# An antibody Fv against Cas1

A proline at the start of a short helix lies at the heart of this site on the CRISPR-associated protein Cas1 from Betaproteobacteria. The sequence used here may represent a single domain.

Target: MYHILNTLYIMTPNAYAHLENNTLRVDVEREKRSQVPLHHLGAVVCFGNIMISPALMHRCADDGINFVLLDSNGRFKARLESAVSGNIFATSGAISKSSR

Starting antibody: VH: QVQLQQSDAELVKPGASVKISCKASGYTYTDFEIHWVKQKPEQGLEWIGYILLGSGSTKYNEKFKGKATLTADKSSSTAYMQLNSLTSEDSAVYFCKMESSYYWGQGTTLTVSS VL: DIVMTQSQKFMSTSLGNRVSVTCKASQNIGILLAWFQQKPGQSPKTLIYSAGTRYSGVPDRFTGSGSGTDFTLTINNVQSEDLAEYFCQQYYSVPLTFGGGTKLEIK

Folding the sequences together gives this model.
Amino acid sequence: MYHILNTLYIMTPNAYAHLENNTLRVDVEREKRSQVPLHHLGAVVCFGNIMISPALMHRCADDGINFVLLDSNGRFKARLESAVSGNIFATSGAISKSSR
Amino acid sequence: QVQLQQSDAELVKPGASVKISCKASGYTYTDFEIHWVKQKPEQGLEWIGYILLGSGSTKYNEKFKGKATLTADKSSSTAYMQLNSLTSEDSAVYFCKMESSYYWGQGTTLTVSS
Amino acid sequence: DIVMTQSQKFMSTSLGNRVSVTCKASQNIGILLAWFQQKPGQSPKTLIYSAGTRYSGVPDRFTGSGSGTDFTLTINNVQSEDLAEYFCQQYYSVPLTFGGGTKLEIK
Repeated sequence: MYHILNTLYIMTPNAYAHLENNTLRVDVEREKRSQVPLHHLGAVVCFGNIMISPALMHRCADDGINFVLLDSNGRFKARLESAVSGNIFATSGAISKSSR
Repeated sequence: QVQLQQSDAELVKPGASVKISCKASGYTYTDFEIHWVKQKPEQGLEWIGYILLGSGSTKYNEKFKGKATLTADKSSSTAYMQLNSLTSEDSAVYFCKMESSYYWGQGTTLTVSS
Repeated sequence: DIVMTQSQKFMSTSLGNRVSVTCKASQNIGILLAWFQQKPGQSPKTLIYSAGTRYSGVPDRFTGSGSGTDFTLTINNVQSEDLAEYFCQQYYSVPLTFGGGTKLEIK
């Protein structure tokens, strides 16, 4: 399956996004809501209070998948830029990818 | 509720190795992450690393590479941390923690003494 | 490594007061910061994640604020059970790092 513009939008309040094998899994109230293979994704956009596991963020950085965190009104909160990983032209050196 | 039960306190001699366990129960995931944290008396917390219980994938704090080895037994929902070549600097309380959980394990006190 | 600094190691207050615990990151970490509470003789508990979002079951008198490099945990209407040590942690990059802790005393 192909997401529109290869971007996953997570809008459900208090969702938990985490890594399960090679997938991004989203749980709500401790029940699985969705599960998406990582190789289908270029970006993840989260609205509001979304819990994101460190392992998922680190894997997405390694795989070239961007994270964008917005508040519930769509205002920018944070971005975790992808690191270079299988893409010839992907940018390396996102702000924290290779921190020394 | 999710619960993390750690193995009992250890008293060991310098140079030995120890393996601390962390058993998870009450969870609904098949592959969740367990973090290990070191706390010395009257000092802060140090992150050792994490392991994904299902896949066995790990990330380590570079400071603890060679000191700590993280493993998992998926069938028993148990994560393990082995600490090698123990010295007095390794005497601490070690916690496991599931990232999605309000709760930490109860801690395992390690005392390295001659 | 990202250094997390809690400049006050000890703070003293009275019941019902408002107290603020500060945490400074050595670089911009966005909002990827958590706060933990550790009462004497107990394991830590998560209070706040994403700089300002309370974990389920945490009393609303605990509030987190800040982004970038400067973060604050505010405890309103301090209760006797708030006697604890408070730690910040960044989870923006590996290695994950903690602040040195702030012990809150209640007199």

Numbering is sequential along each chain, and antibody residues are labelled heavy or light. Both antibody chains meet the proline, target P54. Every structure here is computed, and every effect on binding is a prediction from the modelled interface, not a measurement. Each trial modifies the best design so far, called the parent.

## Heavy E99->D and light I29->Y

Heavy E99, in CDR-H3, rests against target P54, while light I29, in CDR-L1, has no steady target contact. The binder bearing both substitutions is predicted to outperform the parent and takes its place.

Heavy D99 hydrogen bonds to target Y16 and lies against S53, and heavy Y103 gains a hydrogen bond to target R30. Light Y29 still makes no steady contact. The shorter acid may be better placed for bonding, but neither substitution is tested alone.

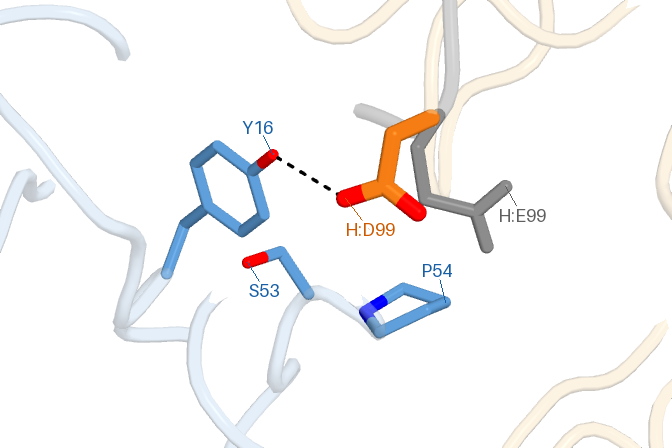
Heavy E99->D near target Y16, S53 and P54, with the old side chain gray, the new one orange and target residues blue. Only one of the repeated predictions is pictured each time, with dashes for its possible hydrogen bonds; the text follows the consensus of the predictions, so the two can differ.

## Light S50->R

Light S50, in CDR-L2, only grazes target I50. The prediction for arginine is sharply reduced binding, and the parent stays.

No reliable complex emerges. A long cation may be hard to accommodate here, particularly with target K77 nearby.

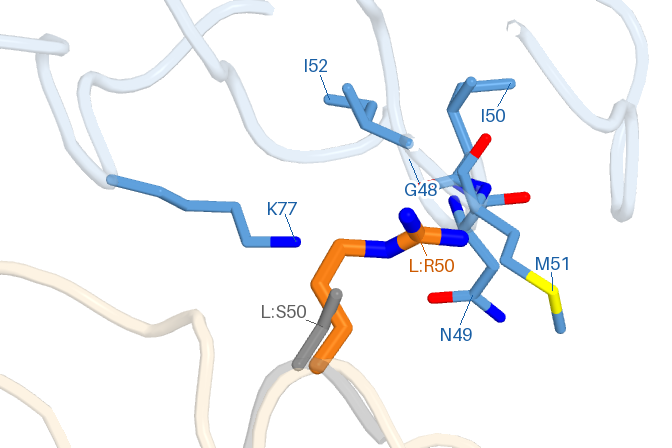
Light S50->R overlaid on the parent's pose, near target N49, I50, M51 and K77.

## Heavy E33->H

Heavy E33, in CDR-H1, hydrogen bonds to target S53 and the backbone of A55, and also lies against A55. Histidine is predicted to impair binding severely and is dropped.

The variant has no dependable pose. Exposed backbone NH groups at the start of a helix suit a carboxylate, which an imidazole ring probably cannot replace.

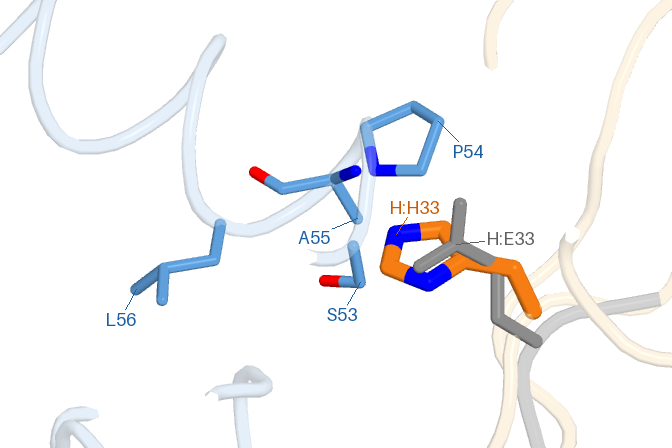
Heavy E33->H overlaid on the parent's pose, beside target S53, P54 and A55.

## Heavy T28->D and heavy E33->F

Heavy T28 hydrogen bonds to the backbone of target R30, and heavy E33 to S53 and A55. The computed effect on binding is strongly unfavorable, so neither substitution is kept.

The new contacts cannot be placed with confidence. Phenylalanine's side chain cannot reproduce glutamate's hydrogen bonds, though the aspartate may share the blame.

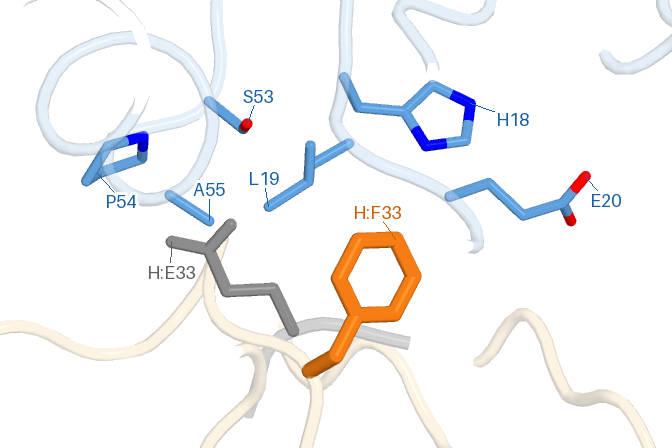
Heavy E33->F with target L19, E20, S53, P54 and A55.

## Heavy E33->V and heavy D99->H

These two acids flank target S53, with heavy E33 also bonding to A55 and heavy D99 to Y16. The binder bearing both substitutions is predicted to fall far short of the parent, which stays.

Its docking is uncertain. Removing both carboxylates plausibly dismantles the polar network around the helix start, but their shares cannot be separated.

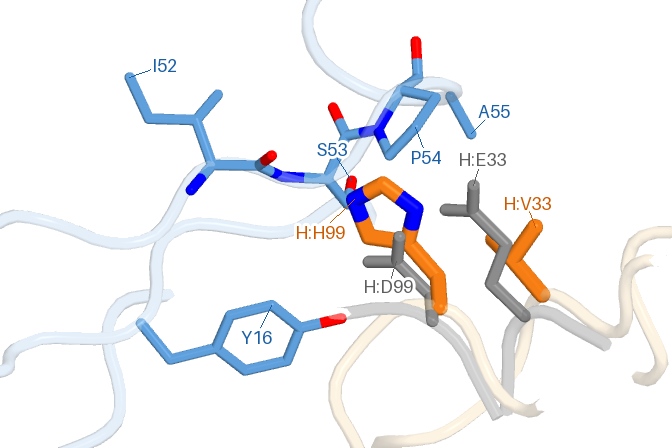
Heavy E33->V and heavy D99->H overlaid on the parent's pose, near target Y16, S53, P54 and A55.

## Heavy S100->R and light V94->M

Heavy S100, in CDR-H3, brushes target Y16, M51, I52 and P54. Light V94, in CDR-L3, sits against target H58. Together the substitutions reduce predicted binding and are discarded.

Heavy R100 packs against Y16 and light M94 retains H58, while heavy Y29 loses target D27. The longer side chains may displace neighboring loops, though these contacts do not identify a culprit.

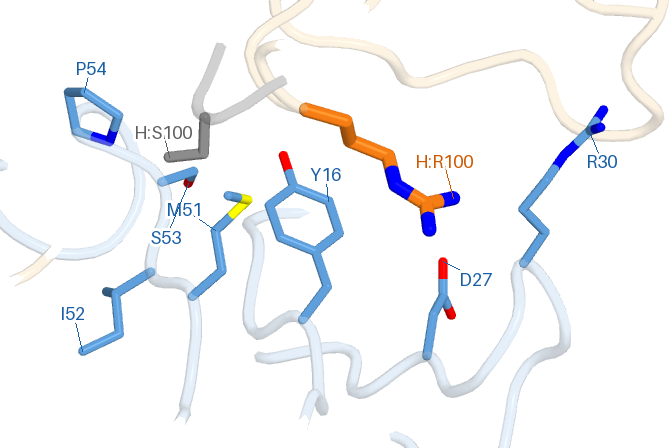
Heavy S100->R among target Y16, M51, I52 and P54.

## Heavy E33->R and light G30->N

Heavy E33 bonds to target S53 and A55, while light G30, in CDR-L1, has only marginal contact with target A78. This pair is expected to weaken binding greatly, and the parent remains.

No trustworthy pose results. Arginine puts a positive hydrogen bond donor where an acceptor seems needed, and replacing glycine could also strain the light loop.

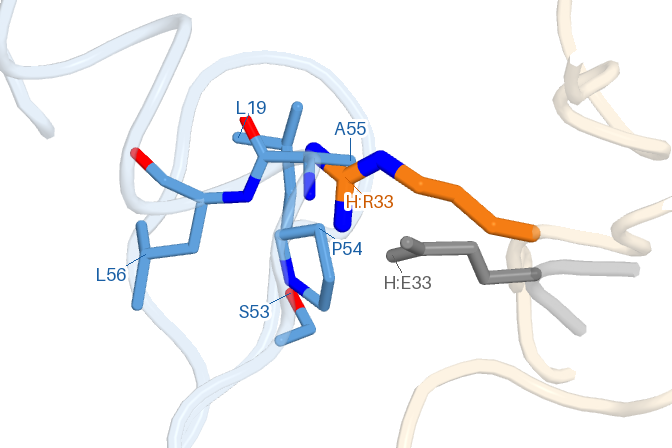
Heavy E33->R overlaid on the parent's pose, beside target S53, P54 and A55.

## Heavy D31->H

Heavy D31, in CDR-H1, lies against target E20. The modelled effect of histidine on binding is highly unfavorable, and it is not kept.

The complex is no longer confidently placed. The original contact does not explain this, since removing an acid beside another acid might seem helpful. The ring may simply fit poorly.

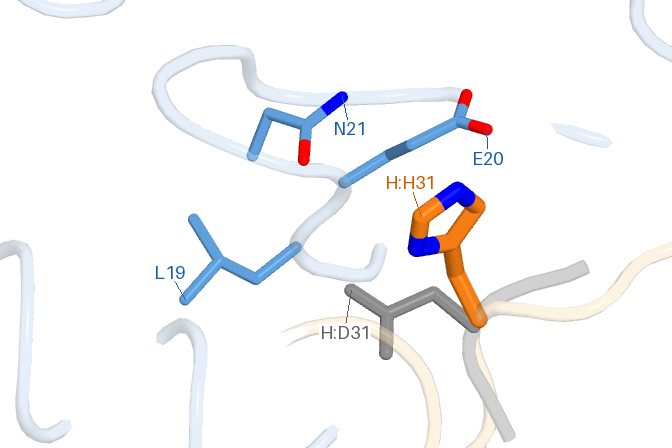
Heavy D31->H overlaid on the parent's pose, near target L19, E20 and N21.

## Heavy E33->Q

This substitution turns the carboxylate that bonds to target S53 and A55 into an amide. The binder bearing it is predicted to perform far below the parent and is set aside.

Even this close mimic yields no reliable pose. Glutamine preserves length and can still hydrogen bond, so the negative charge, or having two accepting oxygens, appears to matter.

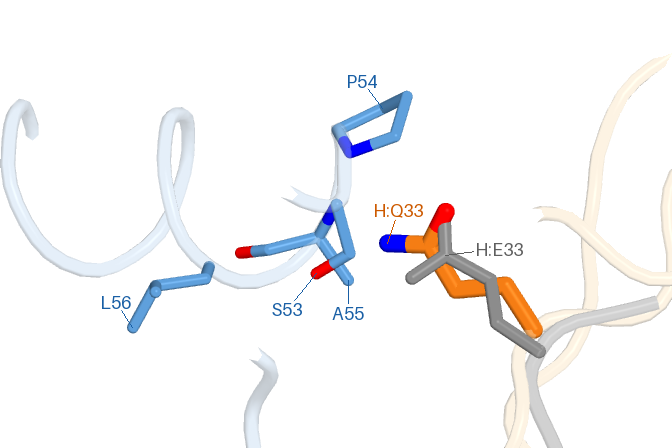
Heavy E33->Q overlaid on the parent's pose, beside target S53, P54 and A55.

## Heavy D31->Y and light T53->S

Heavy D31 touches target E20, and light T53, in CDR-L2, packs against and hydrogen bonds to target N49. The prediction is a large loss of binding, so the parent stays.

The model finds no convincing arrangement. Tyrosine may repeat histidine's difficulty at heavy 31, but the serine's contribution is unknown.

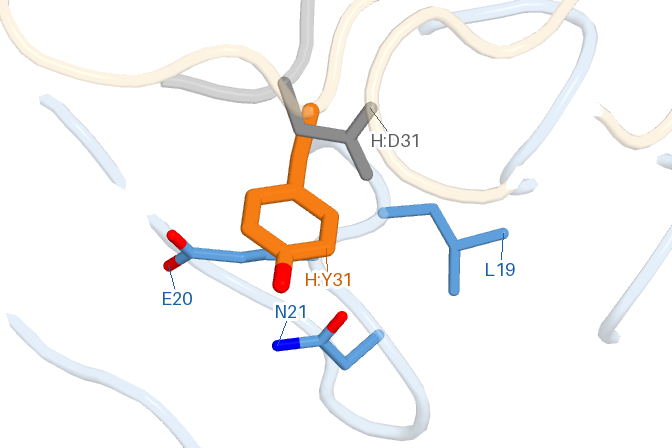
Heavy D31->Y overlaid on the parent's pose, near target L19, E20 and N21.

## Heavy T30->L and light I31->L

Heavy T30 hydrogen bonds to target E20, while light I31 rests on target L69 and K77. The two leucines are predicted to impair binding and are dropped.

Heavy L30 lacks the hydroxyl for that bond and only skims target R25 and D27. Light L31 keeps K77 but loses L69, and heavy Y29 loses D27. Either substitution could account for the decline.

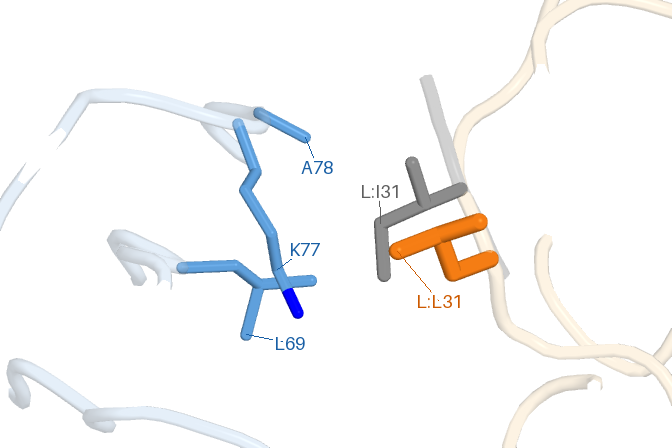
Light I31->L with target L69, K77 and A78.

## Light T53->N

Light T53 meets target N49 through packing and a hydrogen bond. The computed effect of asparagine on binding is favorable, and this variant becomes the parent.

Light N53 still packs against N49, though without a hydrogen bond in this model. Light I31 gains target A78, while heavy Y29 loses D27 and heavy Y103 loses its bond to R30. An amide is a reasonable partner for another amide, but these mixed changes do not explain the gain.

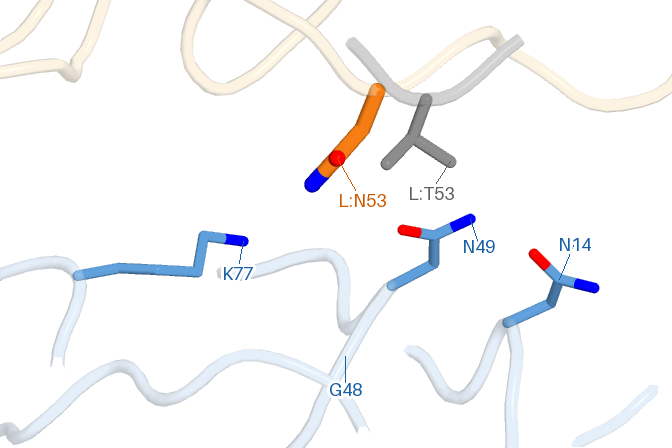
Light T53->N near target N14, G48, N49 and K77.

## Light Y92->I

Light Y92, in CDR-L3, lies against target I88 and F89 and hydrogen bonds to their backbone. The binder bearing isoleucine is predicted to outperform the parent and replaces it.

Light I92 packs against target M57, I88 and A90, and its backbone hydrogen bonds to H58. Light L32 gains target L69, while light I31 loses A78. A compact aliphatic side chain probably fits this hydrophobic patch well enough to outweigh the lost tyrosine bonds.

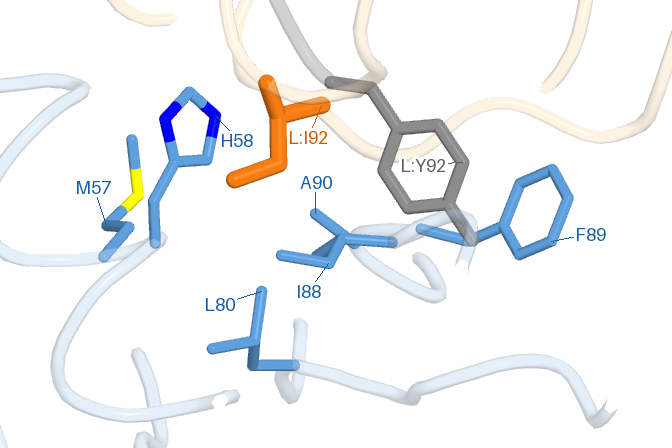
Light Y92->I among target M57, H58, I88, F89 and A90.

## Light I92->L

Light I92 touches target M57, I88 and A90 and bonds through its backbone to H58. The prediction for leucine is essentially unchanged binding, so isoleucine stays.

Leucine keeps these contacts and adds target L80 and F89. The patch seems to accept either branching pattern, and extra contacts need not bring an advantage.

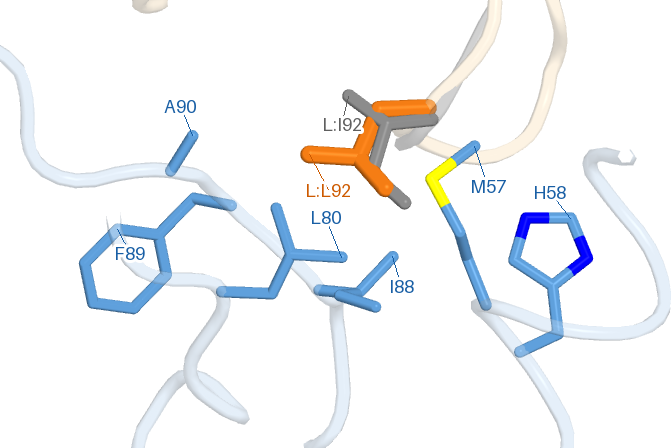
Light I92->L among target M57, L80, I88, F89 and A90.

## Light Y55->F

Light Y55, in CDR-L2, rests on target M51. Removing its hydroxyl barely moves predicted binding, and the parent is retained.

Phenylalanine preserves the M51 contact, suggesting that the ring does the work. A new backbone hydrogen bond between light Y29 and target A90 brings no evident benefit.

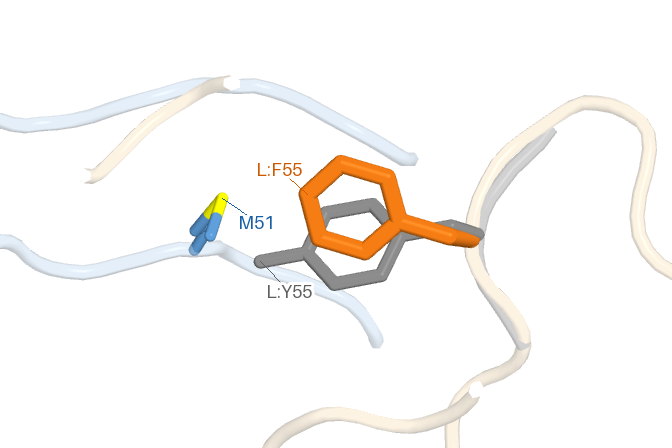
Light Y55->F beside target M51.

## Heavy D31->E

In the current parent, heavy D31 touches target E20 and hydrogen bonds to the backbone of N21. The modelled effect of glutamate on binding is about neutral, so aspartate stays.

Heavy E31 keeps E20 but loses the N21 bond, and heavy Y29 loses target H18. Given the histidine and tyrosine results, this position may prefer an acid or simply disfavor rings.

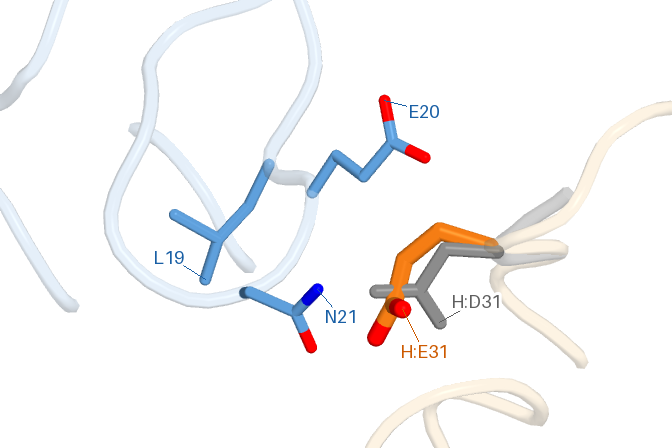
Heavy D31->E near target L19, E20 and N21.

## Light L32->F

Light L32, in CDR-L1, packs against target M57 and L69. The binder bearing phenylalanine is predicted to perform much like the parent, which stays.

The ring keeps both contacts and reaches target A90. There appears to be room for a larger hydrophobe, but little reward for it.

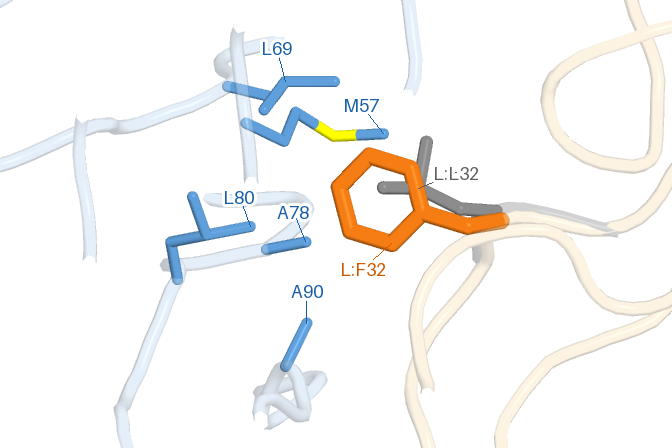
Light L32->F among target M57, L69 and A90.

## Heavy E33->D

This substitution shortens the acid that bonds to target S53 and A55 by one methylene. The prediction is reduced binding, and glutamate stays.

Heavy D33 still touches A55 but loses both hydrogen bonds. Heavy T30 gains a backbone bond to target E20, while heavy Y27 loses R30. The decline is milder than with the other replacements here, suggesting that charge helps preserve the pose while glutamate's reach completes the bonds.

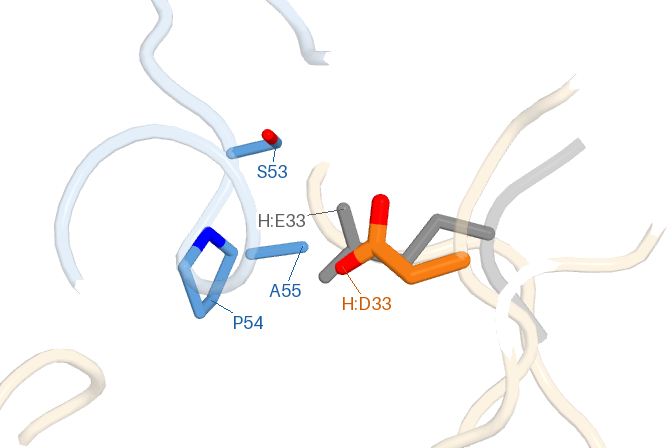
Heavy E33->D beside target S53, P54 and A55.

## The resulting design

The best design carries heavy E99->D with light I29->Y, T53->N and Y92->I. It is predicted to bind far better than the starting antibody, with a confidently modelled interface in which light N53 does hydrogen bond to target N49.

Final antibody: VH: QVQLQQSDAELVKPGASVKISCKASGYTYTDFEIHWVKQKPEQGLEWIGYILLGSGSTKYNEKFKGKATLTADKSSSTAYMQLNSLTSEDSAVYFCKMDSSYYWGQGTTLTVSS VL: DIVMTQSQKFMSTSLGNRVSVTCKASQNYGILLAWFQQKPGQSPKTLIYSAGNRYSGVPDRFTGSGSGTDFTLTINNVQSEDLAEYFCQQYISVPLTFGGGTKLEIK

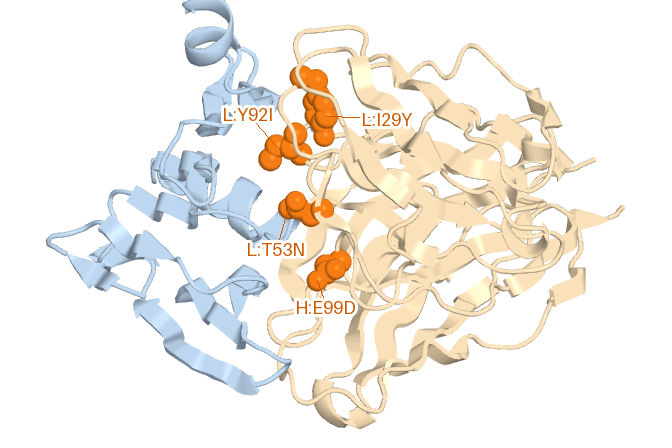
The final complex, with the target pale blue, the binder pale orange and side chains that differ from the start as orange spheres.

## What the predictions favor

Around the helix start at target P54, the predictions favor two acids. Heavy 33 needs glutamate's charge and length to meet S53 and the A55 backbone. Aspartate at heavy 99 reaches target Y16, although its benefit is seen only together with light Y29.

On the hydrophobic side, isoleucine or leucine at light 92 suits target M57, I88 and A90 better than tyrosine. Leucine or phenylalanine serves at light 32, and either tyrosine or phenylalanine at light 55 covers target M51. Near the target's loops, the models favor asparagine at light 53 beside N49 and either acid at heavy 31 beside E20.

The predictions argue against replacing heavy E33, placing a ring at heavy 31 or putting arginine at light 50. Paired substitutions suggest, less firmly, keeping heavy T30 and S100 and light I31 and V94.